Q: What is the target, and where does the binder sit?

A: It is an alphaproteobacterial protein of the polyketide cyclase / dehydrase and lipid transport family. The binder, an antibody Fv, sits mainly against its strands and adjoining loops. All structures and outcomes here are computed, not measured.

Q: Here is the target: MITDVMHIRCPAAKAYDFMADARNETRWNSGVAEVELRSGEPIGEGTQFMVVDKRGQHDVTITGYNRPETLSFVVRSASMDVQIDYLLTEADGVTTMTGRFNAKGKGAMRFMLPMLVPLIRRDLAREHANFIRLCETPG

And the starting design: VH: QVQLVQSGAEVKKTGSSVKVSCKASGYLFNKRGVHWVRQAPGQALEWMGHFYAKVGLTKYNDKFKGRVTLTVDRSMSTAYMELSSLRSEDTAMYYCKTKLDYIWYWGQGTMVTVSS VL: DIVMTQSPDSLAVSLGERATINCKSSQSLVYSEKSRNFVTWYQQKPGQPPKLLIYWASKRLSGVPDRFSGSGSGTDFTLTISSLQAEDVAVYYCQNDLSSPTTFGQGTKVEIK

How are residues labelled?

A: H: and L: mark the binder's heavy and light chains, each numbered sequentially. Unprefixed residues are the target's.

Q: Does H:Gly33Arg+H:Lys54Leu compromise recognition of the target?

A: Yes, predicted recognition falls sharply from the starting design. Originally H:Gly33 grazes Glu34, and H:Lys54 hydrogen-bonds to the backbones of Thr26 and Val32. The variant has no reliable placement, so the cause is uncertain, though arginine may crowd the space glycine leaves.

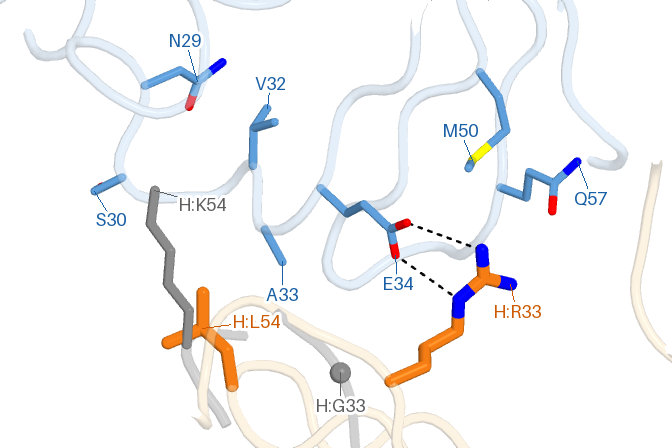
H:Gly33Arg+H:Lys54Leu near Val32 and Glu34, with old side chains gray, new ones orange and target residues blue. The close-ups each come from a single predicted structure, whose polar contacts are dashed; the description keeps to bonds found in a majority of the models.

Q: Should I worry that L:Tyr31Trp+L:Lys59Arg might wreck binding?

A: No, predicted binding is about the same. Tryptophan keeps tyrosine's packing against Arg38, Gln48 and Asp59, while losing its hydrogen bonds to Asp59 and the Phe49 backbone. Neither residue at L:59 steadily touches the target. The start remains the running best.

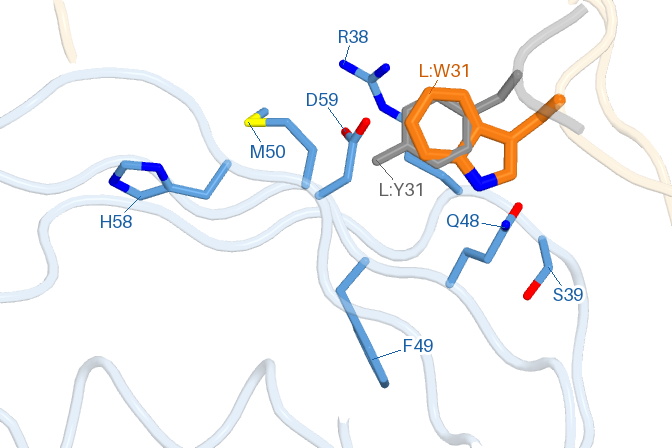
L:Tyr31Trp beside Arg38, Gln48 and Asp59.

Q: Would H:Tyr52Lys+L:Tyr31Gly help or hurt?

A: It is predicted to hurt. H:Lys52 forms a salt bridge with Glu34 but gives up packing on Ala33, and L:Gly31 only brushes Gln48. Losing the aromatic rings probably outweighs the new charge pair.

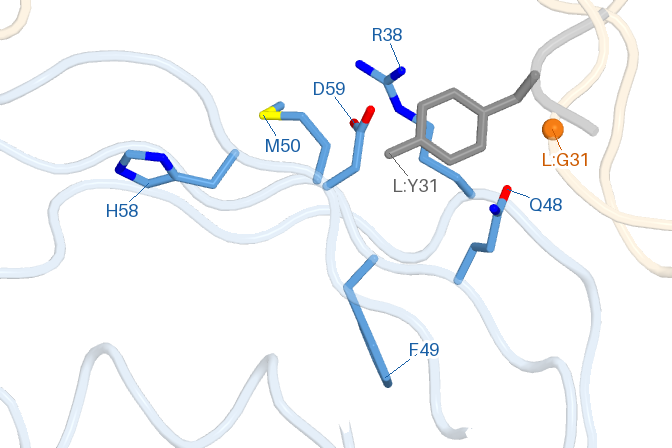
L:Tyr31Gly beside Arg38, Gln48 and Asp59.

Q: Which way does L:Ser35Leu+L:Asp97Glu shift affinity?

A: Downward, in the prediction. Both original residues make only glancing contact, whereas L:Leu35 rests against Ser39 and Gln48, and the L:Glu97 backbone hydrogen-bonds to Arg38. These added contacts don't explain the drop.

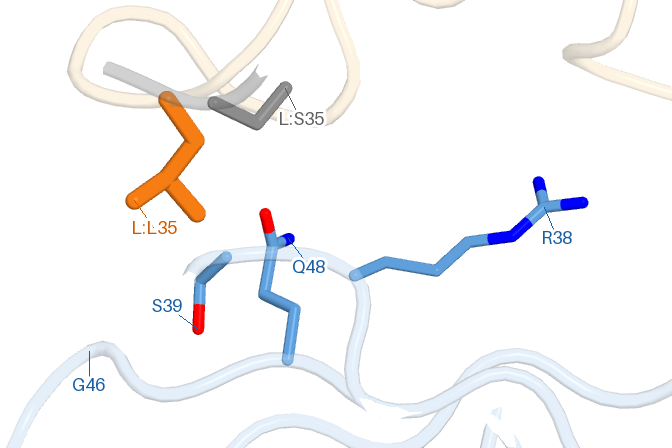
L:Ser35Leu near Ser39 and Gln48.

Q: Is H:Tyr102Gly+L:Ser99Thr harmful or helpful?

A: Neither, as modelled. Glycine loses tyrosine's packing on Glu36 and its hydrogen bond to the Leu37 backbone, while L:99 still just skims Gln57. A new hydrogen bond from L:Arg36 to the Ser39 backbone may compensate. Neither swap is kept.

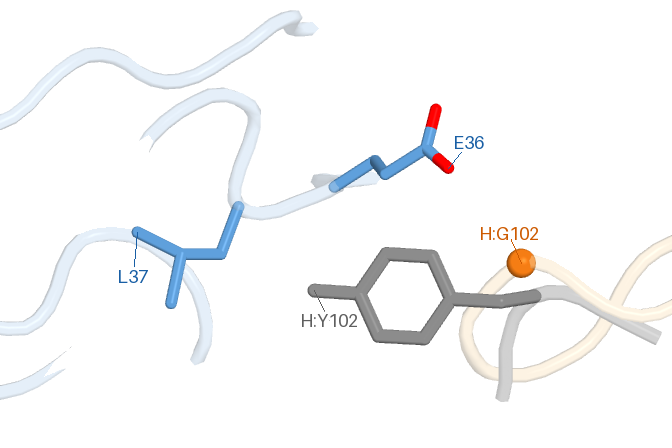
H:Tyr102Gly beside Glu36 and Leu37.

Q: What's the likely effect of H:Arg32Trp+H:Lys54Pro?

A: A large predicted loss, with no dependable pose. H:Arg32 only grazes Glu34 beforehand. Proline cannot donate the hydrogen bonds of H:Lys54 and may distort the loop, but the bulky tryptophan could also be responsible.

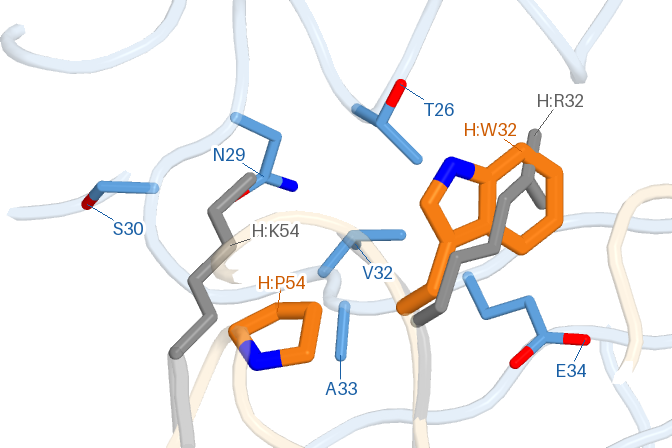
H:Arg32Trp+H:Lys54Pro laid onto the earlier design's pose, near Thr26, Val32 and Glu34.

Q: Does H:Arg32Lys+H:Tyr102Gly compromise recognition?

A: No, computed recognition is essentially unaffected. Tyrosine's hold on Glu36 and Leu37 goes again, but H:Lys32 forms a salt bridge with Glu34, and L:Arg36 hydrogen-bonds to the backbones of Arg38 and Ser39. The trade seems even, and the running best stays.

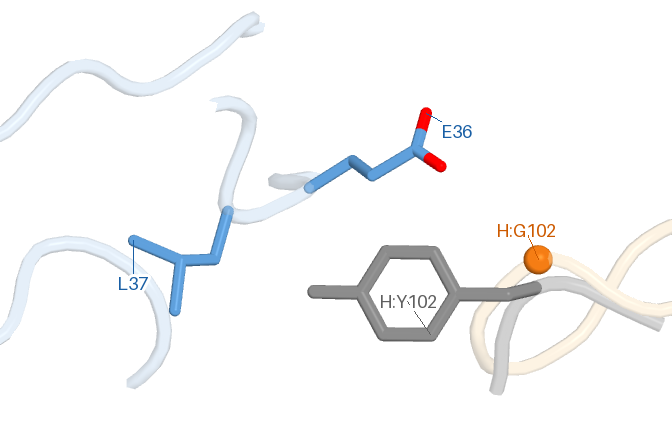
H:Tyr102Gly with Glu36 and Leu37.

Q: I'm worried H:Lys54Ser+L:Leu98Trp might wreck binding. Should I be?

A: No, it is predicted to leave binding much as it is. Serine loses lysine's hydrogen bonds, but H:Lys31 picks up the Thr26 backbone, perhaps standing in. L:98 bonds to Arg38 and Gln57 through its own backbone, which tryptophan preserves. The swaps aren't carried forward.

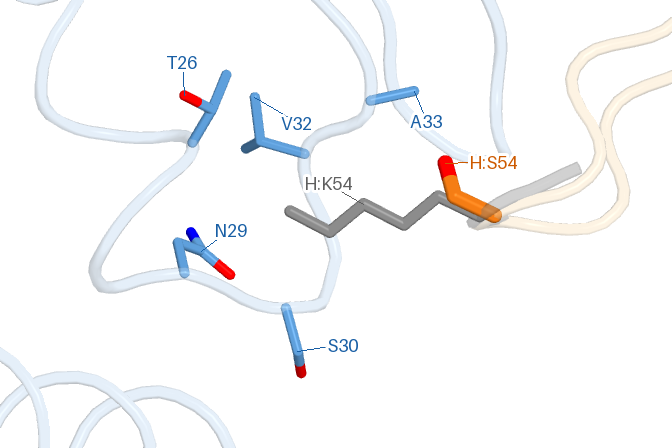
H:Lys54Ser near Thr26, Val32 and Ala33.

Q: Would L:Leu98Phe+L:Ser99Leu help or hurt the interaction?

A: Help, the prediction says, and it becomes the running best. L:Phe98 keeps the backbone bonds, and the larger L:Leu99 packs against Gln57, which serine scarcely reaches. New hydrogen bonds join L:Tyr31 and the L:Asp97 backbone to Arg38, and the L:Ser100 backbone to Gln57, while others to Glu34, Gln48 and Phe49 disappear. The light chain's third binding loop may sit more snugly, though neither swap alone can be credited.

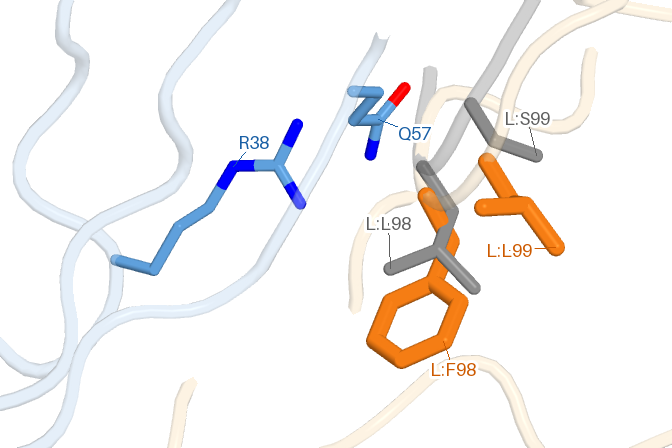
L:Leu98Phe+L:Ser99Leu beside Arg38 and Gln57.

Q: In which direction does L:Phe38Leu+L:Ser100Glu move affinity?

A: Upward; predicted affinity rises, and both swaps enter the running best. Leucine still lies against Arg38, and L:Glu100 keeps the backbone bond to Gln57. A new backbone-to-backbone hydrogen bond between L:Arg36 and Arg38 may contribute.

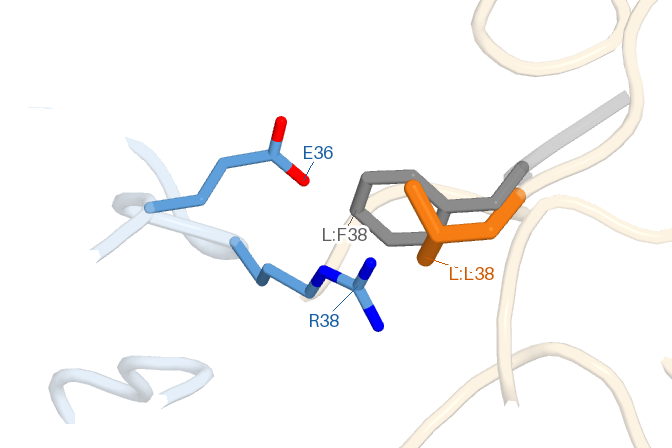
L:Phe38Leu near Glu36 and Arg38.

Q: Is L:Ser35Tyr+L:Asp97Asn harmful or helpful?

A: Very harmful, as computed. In the running best, L:Ser35 lightly touches Arg38, Ser39 and Gln48, and the L:Asp97 backbone bonds to Arg38. The variant cannot be placed confidently. As with the earlier swaps here, added bulk at L:35 or losing the aspartate could be the trouble.

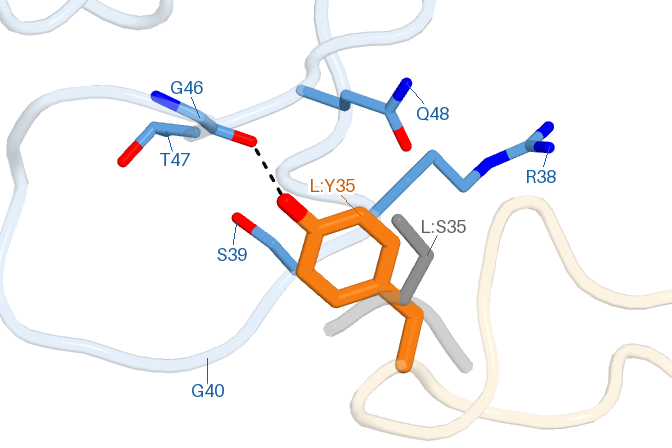
L:Ser35Tyr near Arg38, Ser39 and Gln48.

Q: What's the likely effect of L:Glu33Gly+L:Leu38Phe?

A: A predicted gain, making this the running best. The restored phenylalanine packs on Arg38 as leucine does, and L:33 has no steady contact either way. Nearby, L:Lys34 gains a hydrogen bond to the Gly46 backbone, and L:Arg36 now uses its side chain to bond to the Arg38 backbone. L:Leu99 settles against Gln57, while H:Leu57 leaves Gly56. Glycine's flexibility may let its loop adjust, but its effect isn't isolated.

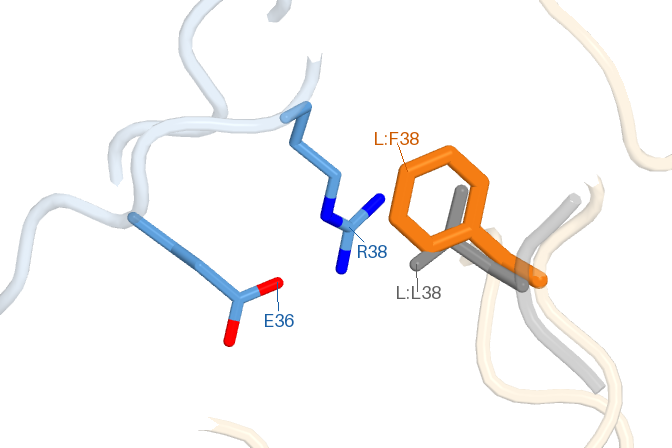
L:Leu38Phe near Glu36 and Arg38.

Q: Does H:Tyr52Leu+L:Phe38Asp compromise recognition?

A: Yes, severely in the prediction, leaving no trustworthy pose. It removes the H:Tyr52 ring from Ala33, Glu34 and Val52, and the L:Phe38 ring from Arg38. Aspartate could in principle pair with that arginine, but apparently doesn't make up for the lost packing.

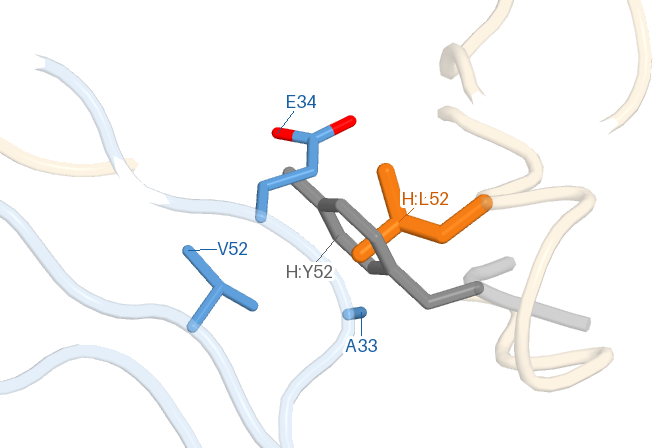
H:Tyr52Leu beside Ala33, Glu34 and Val52.

Q: Should I worry about H:Lys31Met+H:Tyr102Asp?

A: Yes, binding is predicted to worsen greatly, and the pose becomes uncertain. Beforehand, H:Lys31 only brushes Ala33 and Glu34, while H:Tyr102 lies against Glu36. Since variants with glycine there hold up, repulsion between aspartate and Glu36, or losing lysine's charge near Glu34, is likelier to matter than the missing ring.

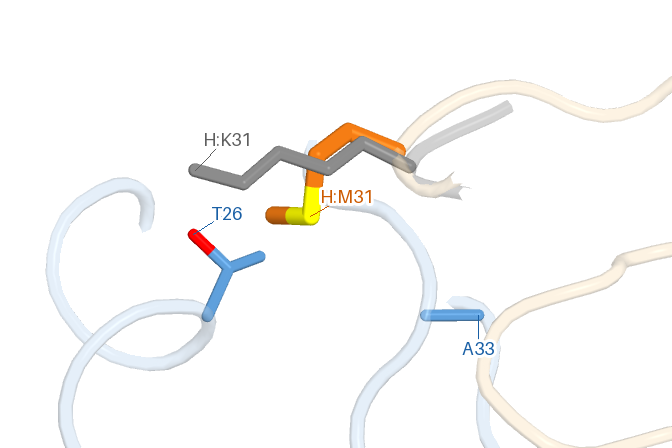
H:Lys31Met near Thr26 and Ala33.

Q: Would H:Tyr52Trp+H:Leu57Pro help or hurt?

A: Hurt badly, as modelled. Tryptophan covers the same residues as tyrosine, but proline loses leucine's packing on the target's Lys54. The H:Gly33 backbone bond to Glu34 also goes, as does packing by H:Val55 on Val32 and L:Leu99 on Gln57. Either the rigid proline or the larger ring may disturb the fit.

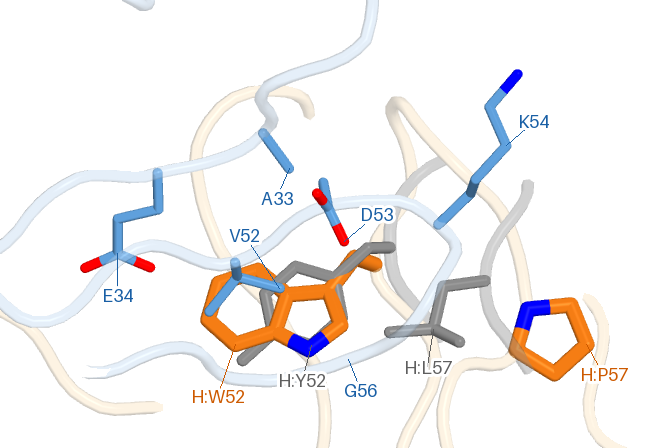
H:Tyr52Trp+H:Leu57Pro near Glu34, Val52 and Lys54.

Q: Which way does H:Gly33Ala+L:Tyr31Phe shift affinity?

A: Steeply downward, by prediction. Alanine keeps the backbone bond to Glu34. Phenylalanine keeps tyrosine's packing but, lacking the hydroxyl, loses hydrogen bonds to Arg38 and Asp59. The bonds from L:Lys34 to Gly46 and L:Arg36 to Arg38 vanish too. That network may matter, yet the earlier L:Trp31 variant manages without a hydroxyl, so alanine's extra methyl is also a suspect.

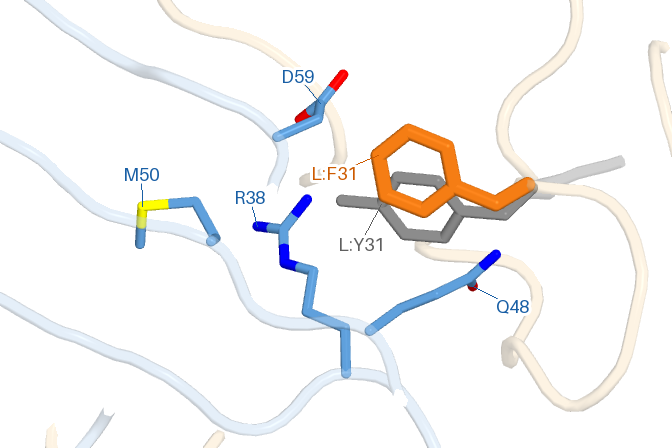
L:Tyr31Phe beside Arg38, Gln48 and Asp59.

Q: Which design is best overall?

A: The one carrying L:Glu33Gly+L:Leu98Phe+L:Ser99Leu+L:Ser100Glu, with L:Phe38 restored and the heavy chain unchanged. It has a confidently modelled interface and is predicted to bind far better than the start.

Its sequence is: VH: QVQLVQSGAEVKKTGSSVKVSCKASGYLFNKRGVHWVRQAPGQALEWMGHFYAKVGLTKYNDKFKGRVTLTVDRSMSTAYMELSSLRSEDTAMYYCKTKLDYIWYWGQGTMVTVSS VL: DIVMTQSPDSLAVSLGERATINCKSSQSLVYSGKSRNFVTWYQQKPGQPPKLLIYWASKRLSGVPDRFSGSGSGTDFTLTISSLQAEDVAVYYCQNDFLEPTTFGQGTKVEIK

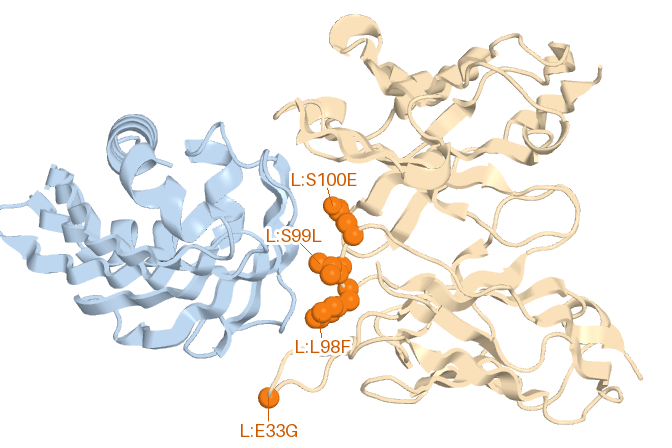
The final complex, with the target pale blue, the binder pale orange and side chains that differ from the start as orange spheres.

Q: What does this target want from a binder?

A: The predictions favor light-chain loops gathered around Arg38 and Gln57. That means an aromatic at L:31, preferably tyrosine to bond with Arg38 and Asp59, a hydrophobic phenylalanine or leucine at L:38, and leucine at L:99 against Gln57. L:Asp97, L:Phe98 and L:Glu100 bond through their backbones, and L:Gly33 makes no steady contact, so loop shape probably matters too.

On the heavy chain, they favor keeping H:Tyr52, H:Val55 and H:Leu57 for packing, tiny H:Gly33 beside Glu34, and positive side chains at H:32 and H:99 opposite Glu34 and Glu36. H:Lys54 and H:Tyr102 can give way to small residues when other contacts appear.

They disfavor variants with proline at H:54 or H:57, aspartate at H:102 or L:38, more bulk at H:33 or L:35, or a replacement for H:Tyr52 or L:Asp97. Each warning comes from paired swaps, so blame on any single position stays tentative.